The target was an Imm-5-like domain-containing protein from Spirochaetia.

Target sequence: MDHHRQLMSWALAMTEHLIPYLSTSVDSLLLEALEIGKQWGEGSVGTGEAMGMSRSVHKHAQSVADPAYKLFCRAVGQAVATAHMADHSMGPVYYGRKLVTLLGMDADKELAWQLATLHELCPSLADGVVEALSEKGII

Starting nanobody, numbered sequentially along the chain: EVQLVESGGGLVQPGGSLTLSCAASGFTISYNNMAWYRQAPGKKRELVAFIRDDEFTQYMDSVKGRFTISRDNAKNSVYLQMNSLRAEDTAVYYCAALLSKTFGRSWGQGTLVTVSS

Predicted starting complex, target first:
Amino acid sequence: MDHHRQLMSWALAMTEHLIPYLSTSVDSLLLEALEIGKQWGEGSVGTGEAMGMSRSVHKHAQSVADPAYKLFCRAVGQAVATAHMADHSMGPVYYGRKLVTLLGMDADKELAWQLATLHELCPSLADGVVEALSEKGII
Amino acid sequence: EVQLVESGGGLVQPGGSLTLSCAASGFTISYNNMAWYRQAPGKKRELVAFIRDDEFTQYMDSVKGRFTISRDNAKNSVYLQMNSLRAEDTAVYYCAALLSKTFGRSWGQGTLVTVSS
Repeated sequence: MDHHRQLMSWALAMTEHLIPYLSTSVDSLLLEALEIGKQWGEGSVGTGEAMGMSRSVHKHAQSVADPAYKLFCRAVGQAVATAHMADHSMGPVYYGRKLVTLLGMDADKELAWQLATLHELCPSLADGVVEALSEKGII
Repeated sequence: EVQLVESGGGLVQPGGSLTLSCAASGFTISYNNMAWYRQAPGKKRELVAFIRDDEFTQYMDSVKGRFTISRDNAKNSVYLQMNSLRAEDTAVYYCAALLSKTFGRSWGQGTLVTVSS
């Protein structure tokens, strides 16, 4: 799989990593969105369908009252939006660390895991993505 | 059938210690993420400690340094060592397994921890 799809895999892994931190079950829309992202990465779903799902998730997030769940929804939407723009794969770094911080957990430990996972899933891209994350002020 | 059975709860004075155990059956914990949650009266259930199959851990800030989550894959069990207990740690503690594709959580029935001055 090419570099764009490796970044989708990374974005999904980071987003799924947040699920244990949530106090509630993940609703069916978000589970479907994660599955669409995986199917796009496998080549069985087109970019248009993935982006439609990303827009639905972002619209859903607007009505979410719980702040931690809202951050999770935004991480999901950004992860799936990687189908259109590779830079969206960095969204779960931002939203995931905000979620962990909001819950009073170790955000530096989460970042270390996120970056280790980047190097595992995207070995040839990882240094460039770390630089981009730094340039955007995400890390 | 997937089952999680918590034990080790009880009444303890502030500053005391307890070890909670969670015995899993119907699946192997070896490749699964496991967690402890707690629920105090009138509050929502919250994550206390999380452990991945590769032993990455996260803790809520209020228990960090006092609580330790661990796993014993050979005994198919997860533990929570709770030291320096405080009144605010009083809750029903639940063991949970994170199911893979559904991202659902399989829960035990809970074990009550009461920290009373």

All structures and changes in binding described here were predicted, and none was measured.

## Mutant 1: F103Y

With F103Y in CDR3, the binder outperformed the starting design in predicted binding. F103 had rested against target E16, I19 and L31. The tyrosine kept these contacts, reached target L34 and hydrogen-bonded to target E16 and K38, so its hydroxyl plausibly suited the polar rim of this hydrophobic patch. Binder Q58 also traded a hydrogen bond with target E110 for one with Y21. The mutation was carried forward.

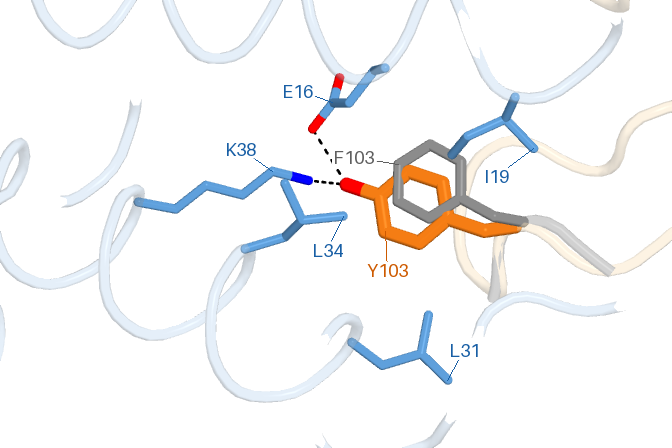
F103Y, with the old side chain in gray, the new one in orange, and target E16, I19, L31, L34 and K38 in blue. Only one of the repeated predictions is pictured each time, with dashes for its possible hydrogen bonds; the discussion ignores those that don't recur across predictions.

## Mutant 2: T57S

Modelling T57S in CDR2 suggested better binding, and it was kept. Serine preserved the backbone hydrogen bond to target K109 but lost the one made by the threonine side chain. The contacts did not explain the gain.

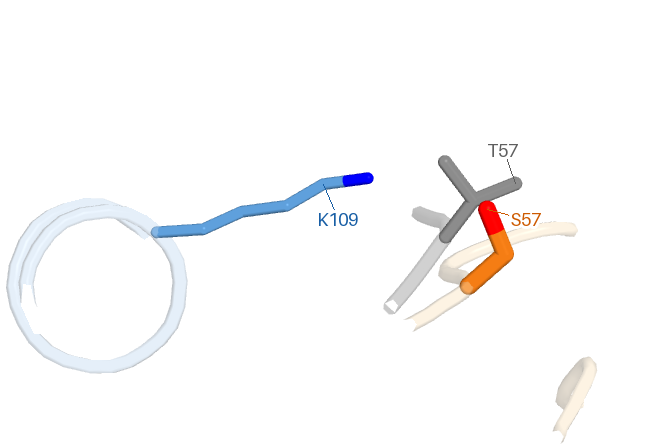
T57S beside target K109.

## Mutant 3: D54Y

For D54Y in CDR2, the computed consequence was a large loss of binding. D54 had only grazed target W113, and the tyrosine found no lasting partner. Binder Y37 and Y103 each gained a hydrogen bond, leaving the loss unexplained by contacts. D54 stayed.

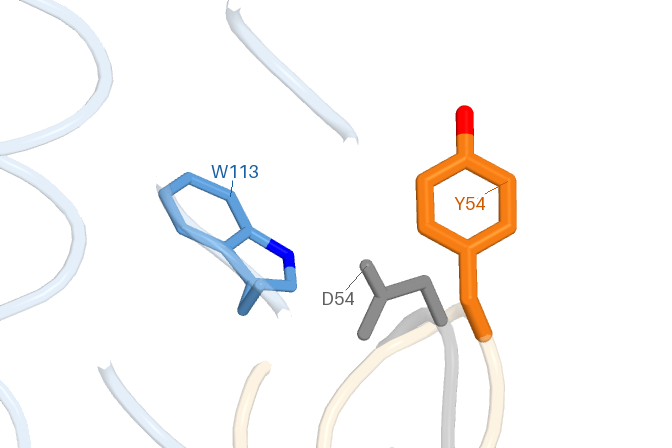
D54Y with target W113.

## Mutant 4: G104E

Carrying G104E in CDR3, the binder was predicted to bind better than the running best. Neither residue touched the target consistently, and binder Y103 lost its hydrogen bond to target E16. An effect on loop shape or charge was possible, but the contacts offered no reason. G104E was retained.

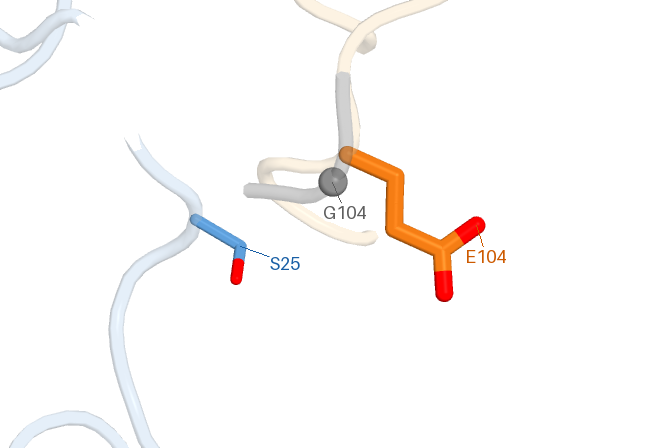
G104E with target S25.

## Mutant 5: L98Y

L98Y in CDR3 was expected to impair binding severely. Leucine had lain against target I19 and P20, whereas tyrosine met only P20. The longer, flat side chain probably fitted this nonpolar spot less well, and L98 was kept.

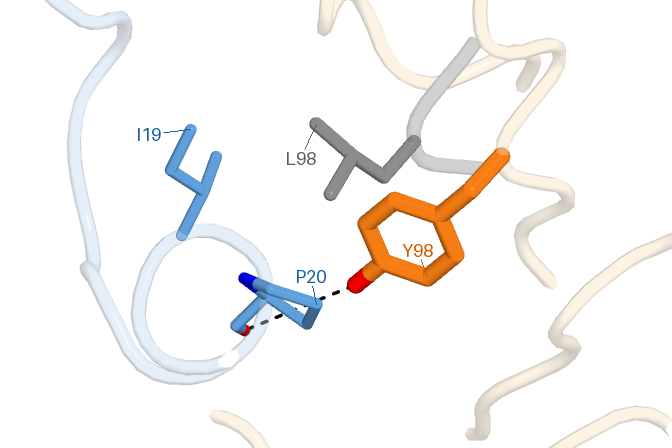
L98Y beside target I19 and P20.

## Mutant 6: F56V, L98W, Y103L

Against the running best, the F56V, L98W, Y103L mutant lost heavily on predicted affinity and was dropped. It could not be placed reliably on the target, so its contacts were unknown. Previously, binder F56 had touched target H17, K109 and W113, while binder L98 and Y103 together covered target I19, P20 and L31. Removing two rings and adding bulk at position 98 may have disturbed both patches, though no single mutation could be blamed.

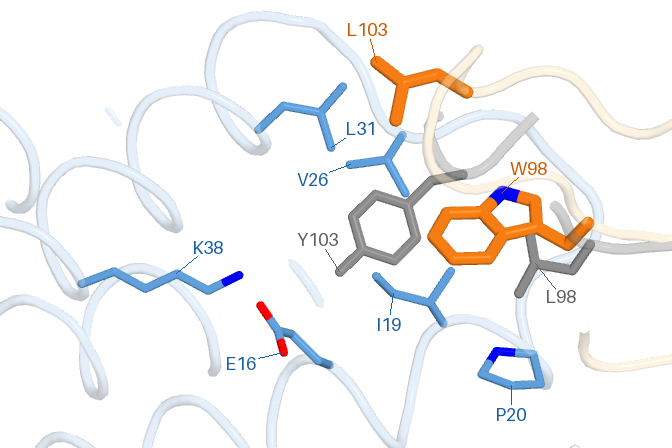
Y103L and L98W laid onto the earlier design's pose, with target E16, I19, P20, V26, L31 and K38.

## Mutant 7: F50L, R52I, F56L

The CDR2 set F50L, R52I and F56L fell far short of the running best in modelled binding. Binder L50 still met target P20 and Y21, and binder I52 touched target P20 as well as H17. Position 56, however, kept target K109 while losing H17 and W113, and binder S57 lost a hydrogen bond to K109. The missing ring at 56 was a plausible contributor, but was not isolated. None of the three was kept.

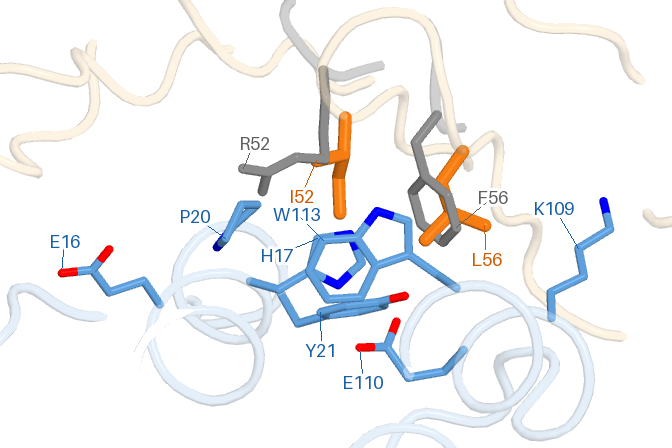
F56L and R52I among target residues including H17, P20, K109 and W113.

## Mutant 8: F50I

Calculations on F50I alone suggested poorer binding. Phenylalanine had spanned target P20 and Y21, but isoleucine reached only Y21. New contacts from binder Y37, D54 and Y103 apparently did not make up for losing an aromatic face against the proline. F50 remained.

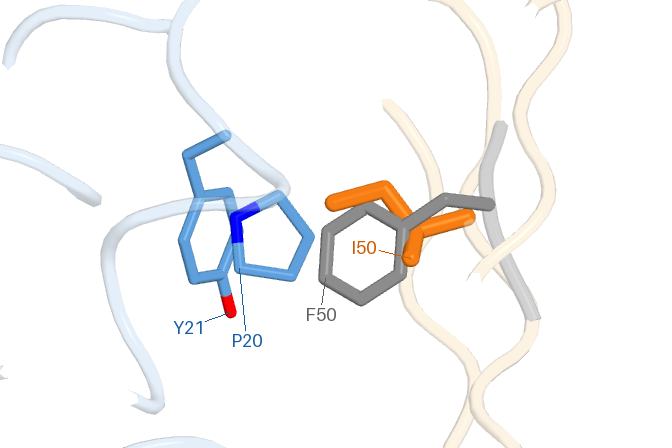
F50I beside target P20 and Y21.

## Mutant 9: F56W, Q58N, R105W

Together, F56W, Q58N and R105W brought a predicted gain in binding. Binder W56 held target H17, K109 and W113 and added E110. The shorter N58 kept the hydrogen bonds to target Y21 and the D106 backbone, and touched target K109 in place of M105. Binder R105 had hydrogen-bonded to the backbone of target I19, L22 and T24; tryptophan kept the L22 bond and lay along target P20, L22, S23 and T24.

Elsewhere, binder Y59 gained a backbone-to-backbone hydrogen bond with target D106, while binder Y37 and S57 each lost a hydrogen bond. Broader aromatic packing may have helped, but the credit could not be divided. All three mutations entered the running best.

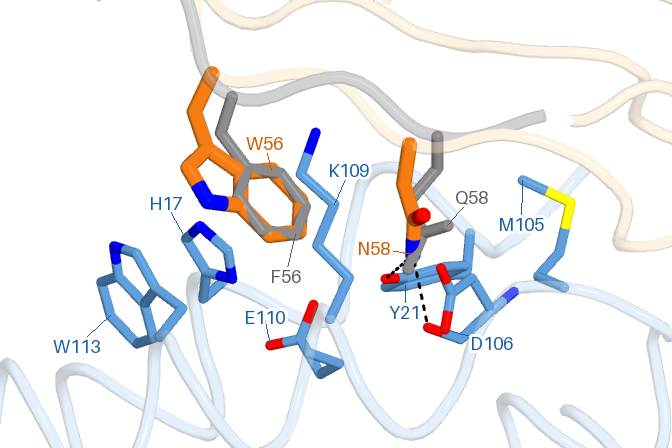
Q58N and F56W with target H17, Y21, M105, D106, K109, E110 and W113.

## Mutant 10: S57D, N58R, W105Y

With S57D, N58R and W105Y, the binder was expected to bind far worse than the running best, and no trustworthy arrangement of the complex emerged. The mutations put at risk the hydrogen bonds from binder S57 and N58 to target K109, Y21 and D106, along with the tryptophan's cover of target P20 and L22 to T24. Arginine close to target K109 may have been repelled, although it was not tested alone. The set was discarded.

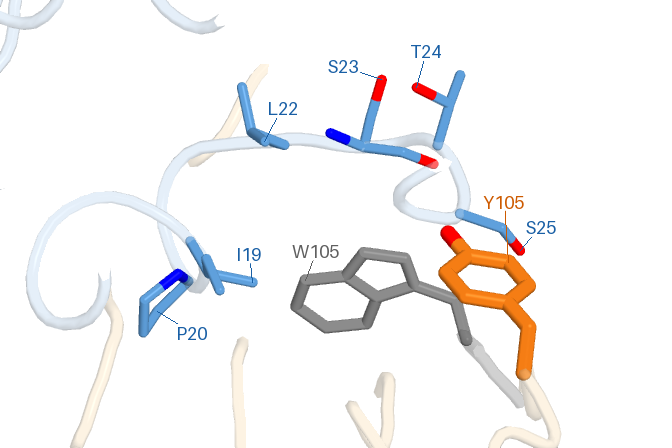
W105Y superimposed on the earlier design's pose, with target I19, P20 and L22 to S25.

## Mutant 11: R52N

R52N was predicted to weaken binding greatly and was not kept. Arginine had leaned on target H17, and the mutant's position on the target was uncertain. Asparagine may have been too short, though that contact alone hardly explained so large a loss.

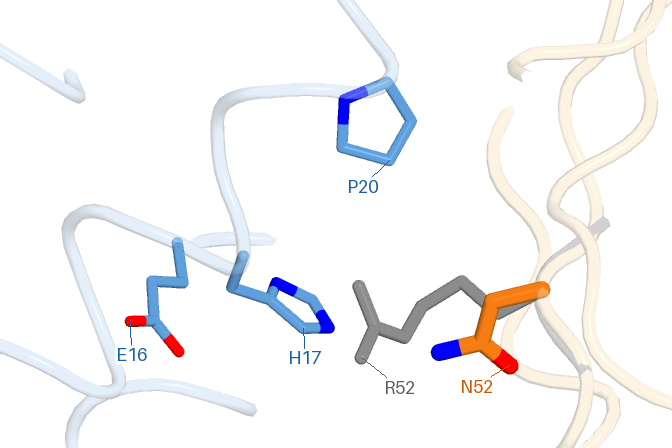
R52N laid onto the earlier design's pose, with target E16, H17 and P20.

## Mutant 12: S57P

Against the running best, S57P lost by a wide margin on computed affinity and gave no dependable binding geometry. Binder S57 had hydrogen-bonded to target K109 through its backbone. Proline lacks an amide hydrogen and restricts backbone shape, either of which could have disrupted that pairing. Serine stayed.

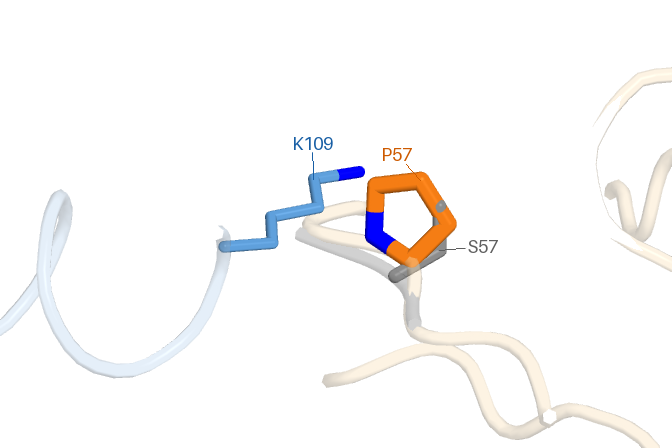
S57P placed in the earlier design's pose, with target K109.

## Mutant 13: W56M

W56M substantially underperformed the running best in predicted binding. Methionine still reached target H17 and K109 but gave up E110 and W113, amid other shifts across the interface. A flexible, narrow side chain seemed a poor substitute for the broad indole, and W56 was retained.

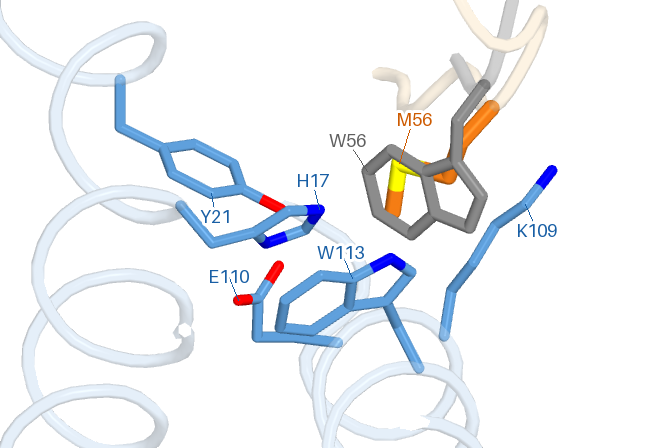
W56M with target H17, Y21, K109, E110 and W113.

## Mutant 14: R52S

Modelling R52S suggested much poorer binding, so it was set aside. No reliable complex was obtained, leaving the fate of the contact with target H17 unknown. As with asparagine, a short polar residue perhaps lacked the reach of arginine or its support for the CDR2 loop.

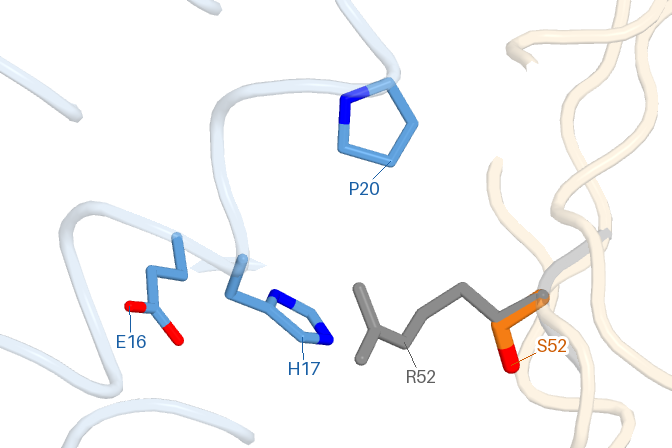
R52S superimposed on the earlier design's pose, with target E16, H17 and P20.

## Mutant 15: W56S

For W56S, the computed result was a large loss of binding. Serine maintained none of the tryptophan's contacts with target H17, K109, E110 and W113. Binder N58 also parted from target K109, and binder M60 from target M105, suggesting that the ring helped seat this stretch of the chain. The mutation was not kept.

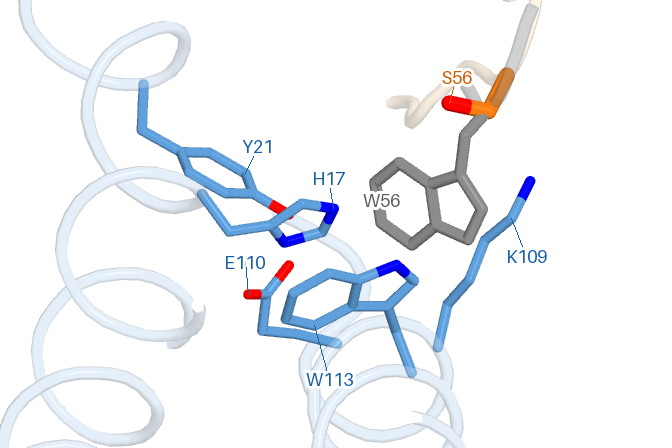
W56S with target H17, Y21, K109, E110 and W113.

## The resulting design

Mutant 9 was the overall best, with far better predicted binding than the start and a confidently modelled interface. It carried F56W, T57S, Q58N, F103Y, G104E and R105W.

Final sequence: EVQLVESGGGLVQPGGSLTLSCAASGFTISYNNMAWYRQAPGKKRELVAFIRDDEWSNYMDSVKGRFTISRDNAKNSVYLQMNSLRAEDTAVYYCAALLSKTYEWSWGQGTLVTVSS

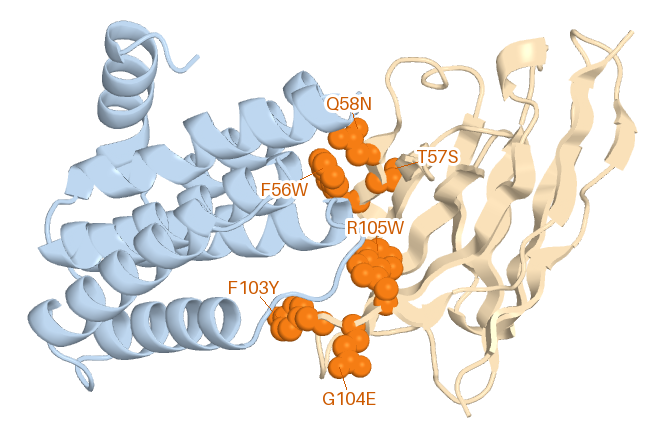
The whole final complex, with the target in pale blue, the binder in pale orange and the side chains that differ from the start as orange spheres.

## What the predictions favored

The predictions favored broad aromatic side chains over the target's helices and adjoining loops. The clearest case was binder position 56, where tryptophan spanned target H17, K109, E110 and W113. Around target I19, P20 and Y21, the preferred binder residues were phenylalanine at 50, leucine at 98 and tyrosine at 103, although that tyrosine's initial hydrogen bonds did not persist. Binder W105 covered the target loop from L22 to T24, but was favored only as part of a set, as was binder N58.

Polar contacts held the region of target G104 to K109. Binder S57, Y59 and D61 hydrogen-bonded there through their backbones, binder N58 linked target Y21 and D106, and binder K64 formed a salt bridge with target D106. Nearby, the binder's framework residues L47 and M60 lay against target M105. The models also preferred binder R52, D54 and E104, for reasons the contacts left unclear.

The changes to avoid, by these predictions, were giving up the ring at binder position 50 or 56, a short polar residue at 52, tyrosine at 54 or 98, and proline at 57.